User: The surface my nanobody covers is a helix and its neighbouring loops on the tail terminator of an unclassified Caudoviricetes phage.

Target sequence: MSRAVVYDAILADGQLGMDDITFDAGNVKVNYDGDQRPNDRMFIVLRWEAPDIDLRGDDSTIRKGGHHLSVWVHMYQEFSTDFTRIDKVIDALDKLLVDIIDRPGSDGRTLVMVEPEGHSRDLRDVTYETFCRSASYKVLSRAT

Starting nanobody: EVQLVESGGGLVQAGGSLRLSCVASGITFGDNPVAWYRQPPGNERDWVATIAGLATGYADSVKGRFTVSRDNAKNTLYLQMNSLEPEDTATYYCWDQNHKIWGQGTLVTVSS

In silico complex, binder last:
Amino acid sequence: MSRAVVYDAILADGQLGMDDITFDAGNVKVNYDGDQRPNDRMFIVLRWEAPDIDLRGDDSTIRKGGHHLSVWVHMYQEFSTDFTRIDKVIDALDKLLVDIIDRPGSDGRTLVMVEPEGHSRDLRDVTYETFCRSASYKVLSRAT
Amino acid sequence: EVQLVESGGGLVQAGGSLRLSCVASGITFGDNPVAWYRQPPGNERDWVATIAGLATGYADSVKGRFTVSRDNAKNTLYLQMNSLEPEDTATYYCWDQNHKIWGQGTLVTVSS
């Protein structure tokens, strides 16, 4: 299940990559678990967890499921060892995702709440041979 | 043979407005990410605005003055440019992000 509002907002932010990195459909993935790392020197993986039914209520915003989203920013280890690039993308994501509340998405859902839940430490993904960090959010949406 | 054709450029005085269009053929824009870039004289191509689905994004230099939009019935991307400044002088290009195709460009000249 994809949250189009979040995915589309990331693709619509042409400054997110800074310098000469452009984030597009080739390097922004949803729930990616492929054997090969996505192309280019940096990539983003959106990981949506199963809906949290604890937010049930009427047909309003409270009744529809809450999701936990983690956004993983990867940088090829041979491209750079400087986490500053990852940190800037993470900081930009925090600002971007708060700004899209109440905007309808192409999937027929509207984001109602985006609550940041923190960042991971500096990590290394040994399978993809990348440096990475994640930002976590609690996300609530409803039918538009 | 996908083509993107920009139009609407021209000469305008500072403070004026222009509306650029980009018509696609061979593909349907739909919800796909499409963008405007500009290349000022003697400079590299800079990102201006993107629409992806219903989401829009803008470079800081144009926020509040430019509006990107899309009319899927006409398969056309628009850029409404208001409060134009001499620094907005550039060739404006349409970019289809998924097919990695550029348009030919349309020249905008903003005089003082």
């Amino acid at each position: 299940m994809s949250r189009a509002v979040v995915y589309d907002a990331i693709l619509a932010d042409g400054q997110l990559g800074m310098d000469d990195i452009t984030f597009d459909a080739g390097n922004v993935k949803v729930n990616y678990d492929g054997d090969q790392r996505p192309n280019d020197r940096m990539f983003i993986v959106l990981r949506w967890e199963a809906p949290d039914i604890d937010l049930r209520g009427d047909d309003s915003t409270i009744r529809k499921g809450g999701h936990h989203l983690s956004v993983w920013v990867h940088m090829y280890q041979e491209f750079s060892t400087d986490f500053t690039r990852i940190d800037k993308v993470i900081d930009a994501l925090d600002k971007l995702l708060v700004d899209i509340i109440d905007r309808p998405g192409s999937d027929g859902r509207t984001l109602v709440m985006v609550e940041p839940e923190g960042h991971s430490r500096d990590l290394r993904d040994v399978t993809y041979e990348t440096f990475c960090r994640s930002a976590s959010y609690k996300v609530l949406s409803r039918a538009t | 043979e996908v083509q993107l054709v920009e139009s609407g450029g021209g000469l305008v005085q500072a403070g004026g407005s222009l509306r650029l269009s980009c018509v696609a053929s061979g593909i349907t824009f739909g919800d796909n990410p499409v963008a405007w870039y500009r290349q000022p004289p003697g400079n590299e191509r800079d990102w201006v605005a993107t629409i992806a689905g219903l989401a829009t994004g803008y470079a800081d230099s144009v926020k509040g003055r430019f509006t990107v939009s899309r009319d899927n019935a006409k398969n056309t991307l628009y850029l409404q440019m208001n409060s134009l400044e001499p620094e907005d002088t550039a060739t404006y290009y349409c970019w289809d992000q998924n097919h990695k195709i550029w348009g030919q460009g349309t020249l905008v000249t903003v005089s003082s």

How do they meet?

Expert: Every structure and outcome here comes from computation, with nothing measured in a laboratory. Numbering is sequential along each chain, not by an antibody scheme.

In the binder's CDR2, Thr50, Ala52 and Ala55 cover the target helix at Asp8, Ala9, Leu11 and Ala12, while Leu54 rests on target Pro104. Pro33 in CDR1 meets target Leu11, and framework Trp47 lies along target Asp13, Gly14 and Gln15. Gln97 in CDR3 hydrogen-bonds to the backbone of target Phe23.

User: What does Leu54Gln do to the binder?

Expert: It comes out behind the starting design in the prediction. Leucine offers target Pro104 a nonpolar partner, and a long polar amide may suit that ring less well. The variant cannot be placed reliably, so this is an inference. The start remains the running best.

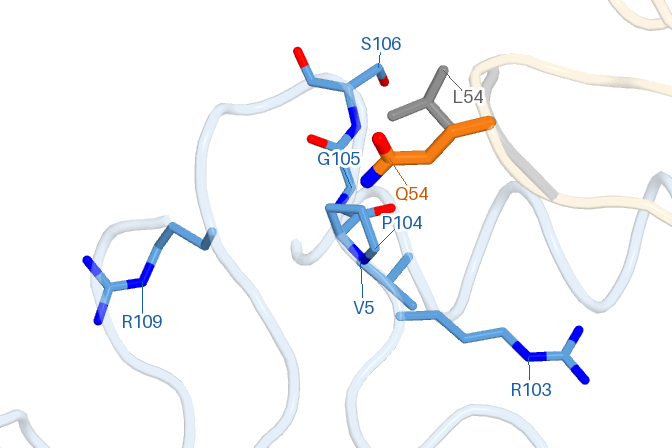
Leu54Gln is overlaid on the earlier pose near target Pro104, with the old side chain gray, the new one orange and target residues blue. The close-ups each come from a single predicted structure, whose polar contacts are dashed; the discussion ignores those that don't recur across predictions.

User: And Thr50Met?

Expert: The modelled interaction gets weaker, so threonine stays. It sits against target Ala12, where the longer methionine may not find room, though there is no dependable pose to confirm that.

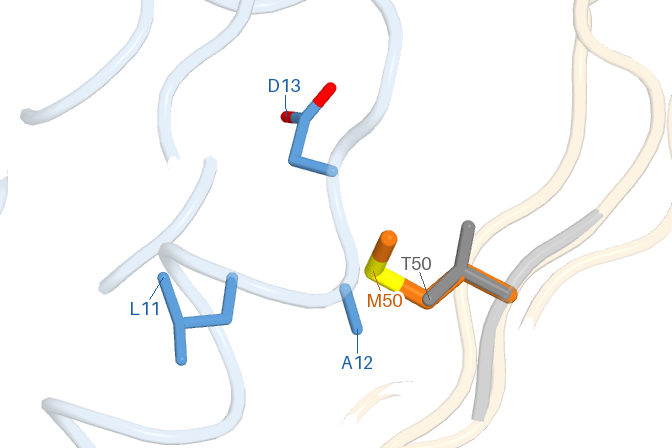
Thr50Met is laid onto the earlier pose beside target Leu11, Ala12 and Asp13.

User: What about Ala52Gly?

Expert: This variant falls far behind in the prediction and is dropped. Alanine touches target Asp8, Leu11 and Ala12, whereas the glycine variant has no trustworthy placement. Removing the methyl group probably leaves a gap against the helix and may loosen CDR2.

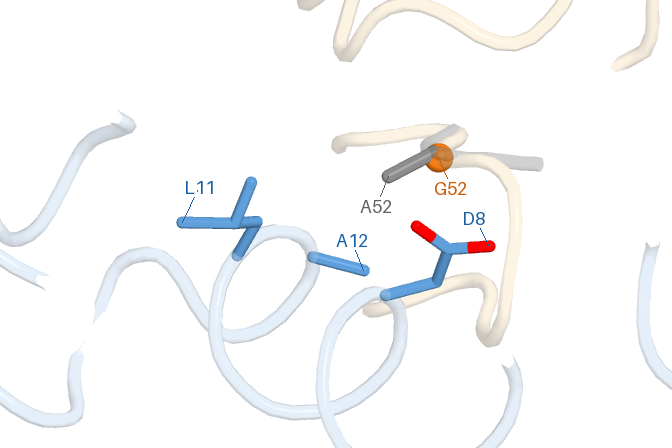
Ala52Gly is superimposed on the earlier pose by target Asp8, Leu11 and Ala12.

User: How does Gly57Ile fare?

Expert: The modelled interaction gets much weaker, and the start is still the running best. Gly57 in CDR2 only grazes target Ala12. Isoleucine branches right next to the backbone, which might crowd the helix or strain the loop, but its position is too uncertain to tell.

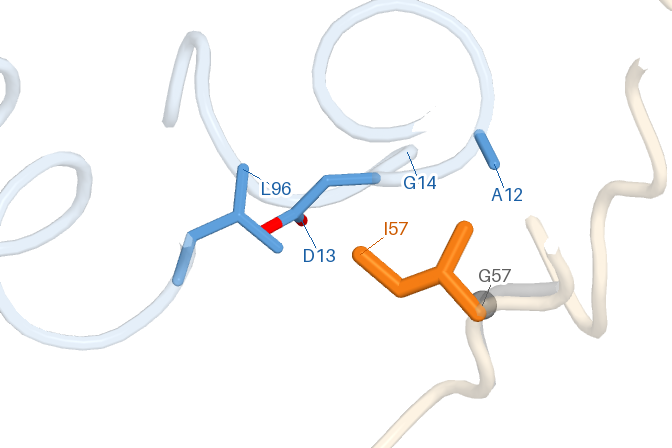
Gly57Ile is overlaid on the earlier pose near target Ala12, Asp13 and Gly14.

User: What happens with Ala52Val?

Expert: It comes out ahead in the prediction and becomes the running best. Valine meets the same target residues as alanine, Asp8, Leu11 and Ala12, and probably fills the space between them more fully. That would also explain the poor showing of glycine. Elsewhere, binder Leu54 gains contact with target Gly105, and the backbone of binder Asp60 hydrogen-bonds to target Gln15, while binder Gln97 loses its bond to target Phe23.

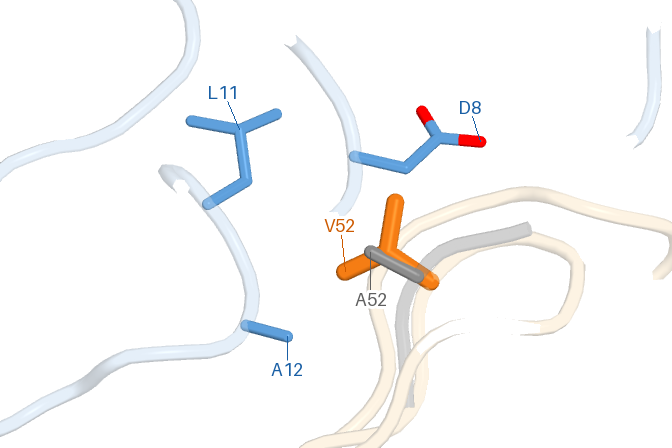
Ala52Val is shown with target Asp8, Leu11 and Ala12.

User: And Asp31Leu together with Gln97Tyr?

Expert: The pair lands far behind the running best in the prediction, and neither is kept. Asp31 in CDR1 only brushes target Ser106, and Gln97 in CDR3 now rests on target Asp24. Both mutations put bulkier, more hydrophobic groups beside polar partners, but without a reliable pose or separate variants, neither can be singled out.

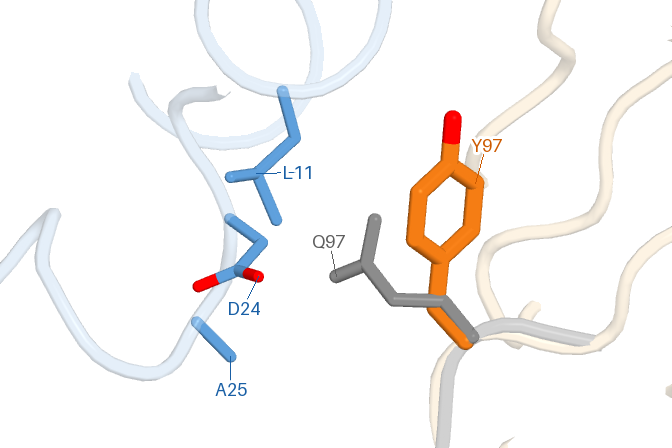
Gln97Tyr is laid onto the earlier pose near target Leu11, Asp24 and Ala25.

User: What does Leu54Gly do?

Expert: It makes the modelled interaction much weaker, so leucine stays. Glycine removes the side chain lying against target Pro104 and Gly105, and no clear binding arrangement emerges. Lost contact and a floppier CDR2 are both plausible causes.

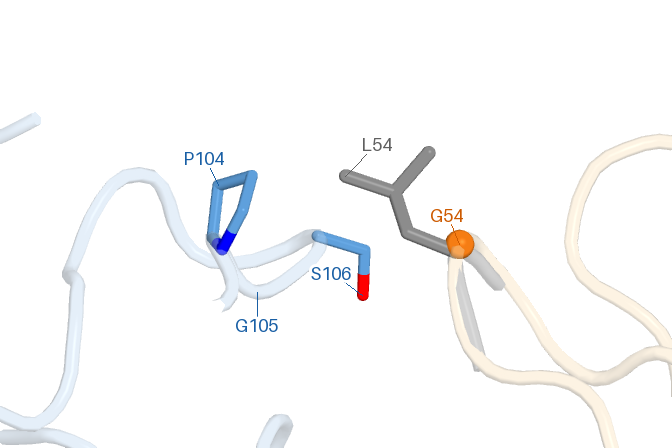
Leu54Gly is superimposed on the earlier pose by target Pro104, Gly105 and Ser106.

User: How about Ala55Ile?

Expert: The modelled interaction gets stronger, and Ile55 joins Val52 in the running best. Just before this mutation, alanine touches only target Asp8. Isoleucine also reaches target Val5, Ala9 and Arg103, spanning the helix and the adjacent loop. That broader hydrophobic packing probably explains the gain, even though binder Leu54 loses its packing on target Gly105.

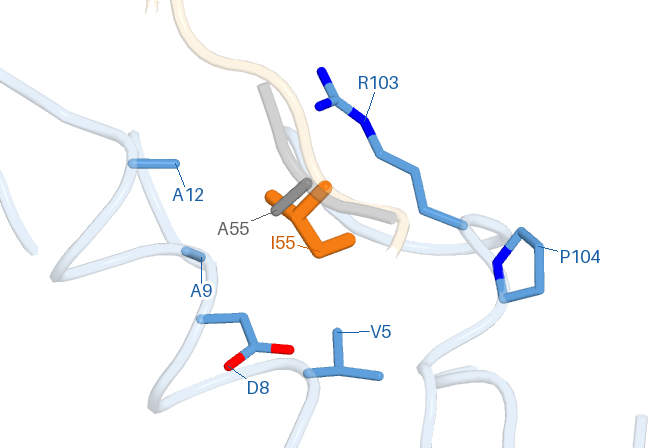
Ala55Ile appears among target Val5, Asp8, Ala9 and Arg103.

User: What about Gly53Arg with Ala59His?

Expert: Together they come out ahead in the prediction, and both CDR2 mutations are carried forward. Gly53 hardly reaches target Asp8 and Ser106, whereas arginine lies against both, making a salt bridge to the aspartate and a hydrogen bond to the serine. Ala59 just skims target Gln15, whereas histidine packs against it and hydrogen-bonds to it. Framework Lys63 also gains a salt bridge to target Asp99. Longer polar side chains seem to reach partners that the small ones miss, but the credit cannot be divided between them.

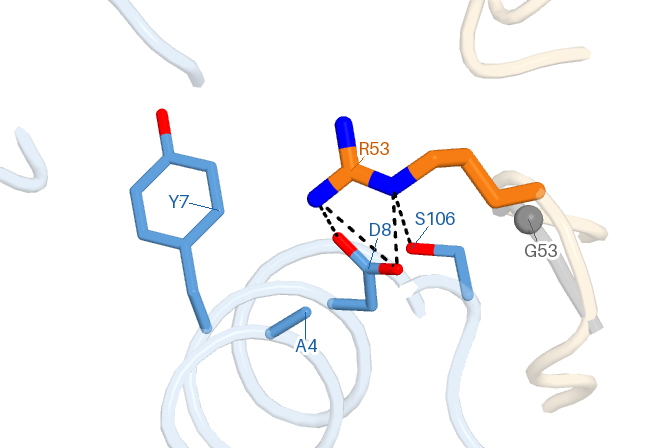
Gly53Arg is shown with target Ala4, Tyr7, Asp8 and Ser106.

User: And Gly57Arg?

Expert: It comes out about level in the prediction, so the running best keeps glycine. In place of a glancing touch on target Ala12, arginine lies against target Ala12 and Asp13 and forms salt bridges with Asp13 and Asp99. The contacts do not explain why this brings no gain. Since arginine is tolerated, isoleucine's problem may be shape more than size, although the surrounding design differs too.

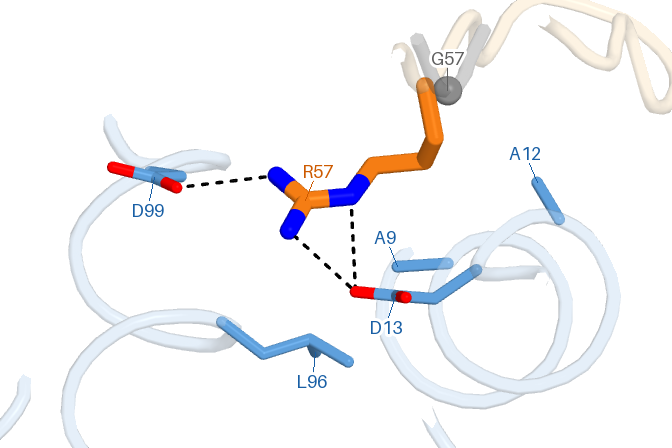
Gly57Arg appears beside target Ala12, Asp13 and Asp99.

User: How do Thr50Val and Arg53Asn fare together?

Expert: The modelled interaction gets far weaker, and both are discarded. Valine keeps threonine's shape but removes a hydroxyl near target Ala12. Asparagine lacks the charge for arginine's salt bridge to target Asp8 and may be too short to reach target Ser106. Losing those links is a plausible cause, but the pose is uncertain and valine could contribute too.

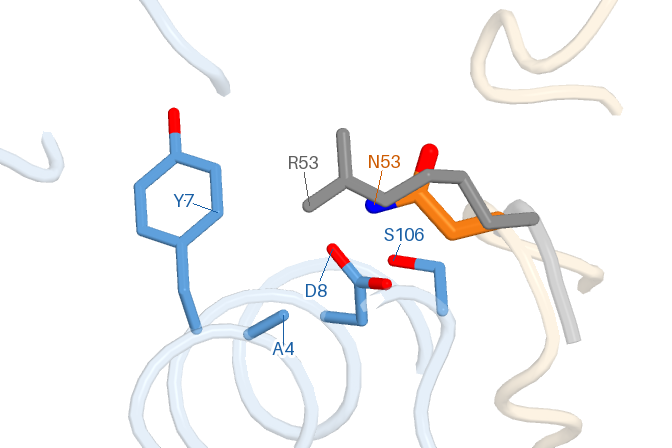
Arg53Asn is overlaid on the earlier pose near target Asp8 and Ser106.

User: What happens with Pro33Arg plus Ile55Val?

Expert: This variant comes out behind in the prediction, leaving the running best unchanged. Pro33 by now only grazes target Leu11, while arginine packs against it and hydrogen-bonds to its backbone. Valine retains isoleucine's contacts with target Val5, Asp8 and Ala9 but misses Arg103.

The backbone hydrogen bond from binder Thr56 to target Arg103 also disappears, and binder Arg53 lets go of target Ser106. New hydrogen bonds join binder Asp60 to target Gln15 and binder Gln97 to target Asp24. The losses along the target's Arg103 loop may outweigh these gains, though neither mutation is isolated.

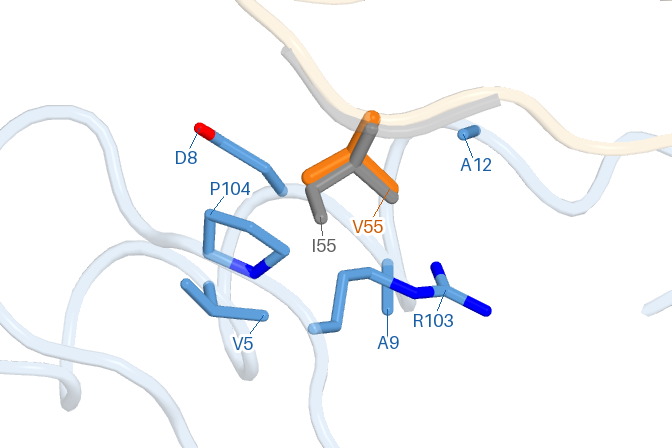
Ile55Val is shown with target Val5, Asp8, Ala9 and Arg103.

User: And Val52Lys with His59Tyr?

Expert: The prediction puts the pair far behind, so neither is adopted. Lysine brings a long, charged chain to the spot where valine nestles among target Asp8, Leu11 and Ala12. Tyrosine replaces the histidine that bonds to target Gln15 with a larger ring. Burying a charge could be costly, but with paired mutations and no credible pose, the cause stays open.

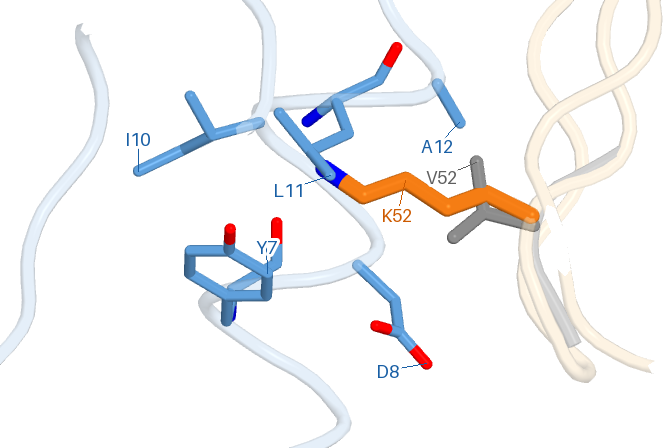
Val52Lys is laid onto the earlier pose by target Asp8, Leu11 and Ala12.

User: What does Gln97Lys do?

Expert: The modelled interaction gets weaker, and glutamine stays. Glutamine rests on target Asp24, so a positive charge might seem suitable, yet lysine makes no salt bridge there and merely brushes target Phe23. Binder Arg53 also loses its packing on target Ser106, and binder Thr56 its bond to target Arg103. A potentially repulsive approach between binder Lys63 and target Lys95 goes away, without rescuing the variant.

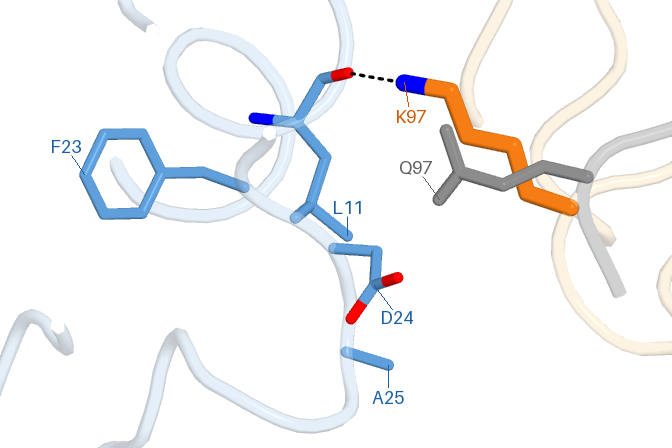
Gln97Lys appears near target Phe23, Asp24 and Ala25.

User: How about Leu54Asn?

Expert: The modelled interaction is essentially unchanged, and the running best keeps leucine. In this design, leucine only skims target Pro104, Gly105 and Ser106, and asparagine hydrogen-bonds to the Pro104 backbone instead. Glutamine and glycine may fare worse because they replace leucine in designs where it packs more closely.

The same contacts of binder Arg53, Thr56 and Lys63 vanish here as with Gln97Lys. That suggests the lysine variant's setback lies nearer target Asp24, unless asparagine's new bond is compensating.

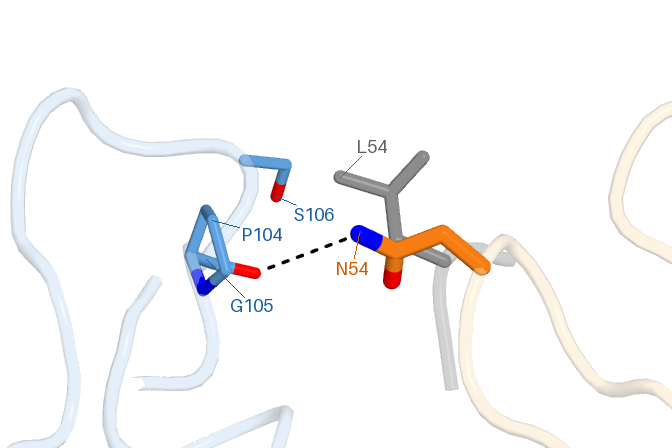
Leu54Asn is shown with target Pro104, Gly105 and Ser106.

User: And His59Gln?

Expert: It roughly ties with the running best in the prediction, so histidine is retained. Glutamine gives up the hydrogen bond and packing with target Gln15, keeping only a faint touch. Those contacts therefore seem dispensable, which hints, without proving it, that Arg53 matters more in the earlier paired gain.

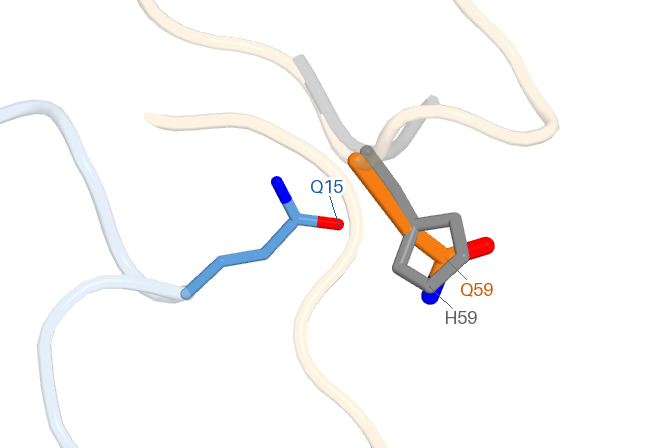
His59Gln appears beside target Gln15.

User: Which design is best overall, and what does this target want from a binder?

Expert: The best carries Ala52Val, Gly53Arg, Ala55Ile and Ala59His. It comes out far ahead of the start in the prediction, with moderate confidence in its modelled interface.

Its sequence: EVQLVESGGGLVQAGGSLRLSCVASGITFGDNPVAWYRQPPGNERDWVATIVRLITGYHDSVKGRFTVSRDNAKNTLYLQMNSLEPEDTATYYCWDQNHKIWGQGTLVTVSS

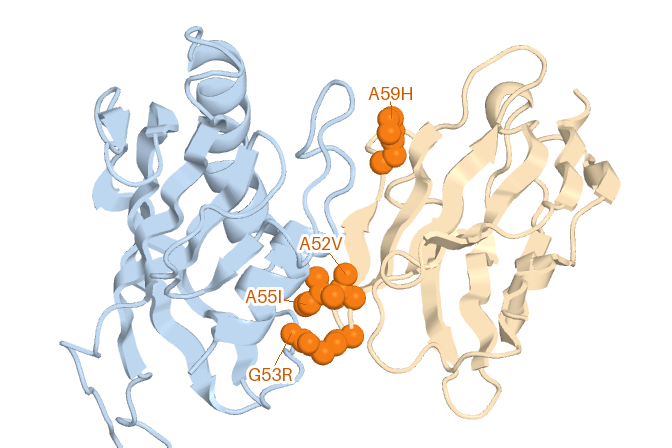
The whole final complex shows the target in pale blue and the binder in pale orange, with side chains that differ from the start as orange spheres.

The predictions favor a CDR2 that fits closely against the target helix. Its centre calls for branched hydrophobic side chains: Val52 over target Asp8, Leu11 and Ala12, and Ile55 reaching from target Val5 and Ala9 to Arg103. Alongside them, binder Thr50 meets target Ala12, and Trp47, which is never varied, covers target Asp13 to Gln15.

Around that centre, the favored design is polar. Binder Arg53 pairs with target Asp8 and Ser106, binder Lys63 with target Asp99, and binder Gln97 and Lys100 with target Asp24. There is some latitude in this design, since asparagine at binder position 54, arginine at 57 and glutamine at 59 each make little predicted difference.

The predictions disfavor glycine at binder position 52 or 54, methionine at 50, glutamine at 54, isoleucine at 57 and lysine at 97. Lysine at 52 and asparagine at 53 are suspect only as members of pairs. Extra salt bridges do not guarantee a gain, and the most clearly attributable predicted improvements come from modestly enlarging nonpolar side chains that already face the helix.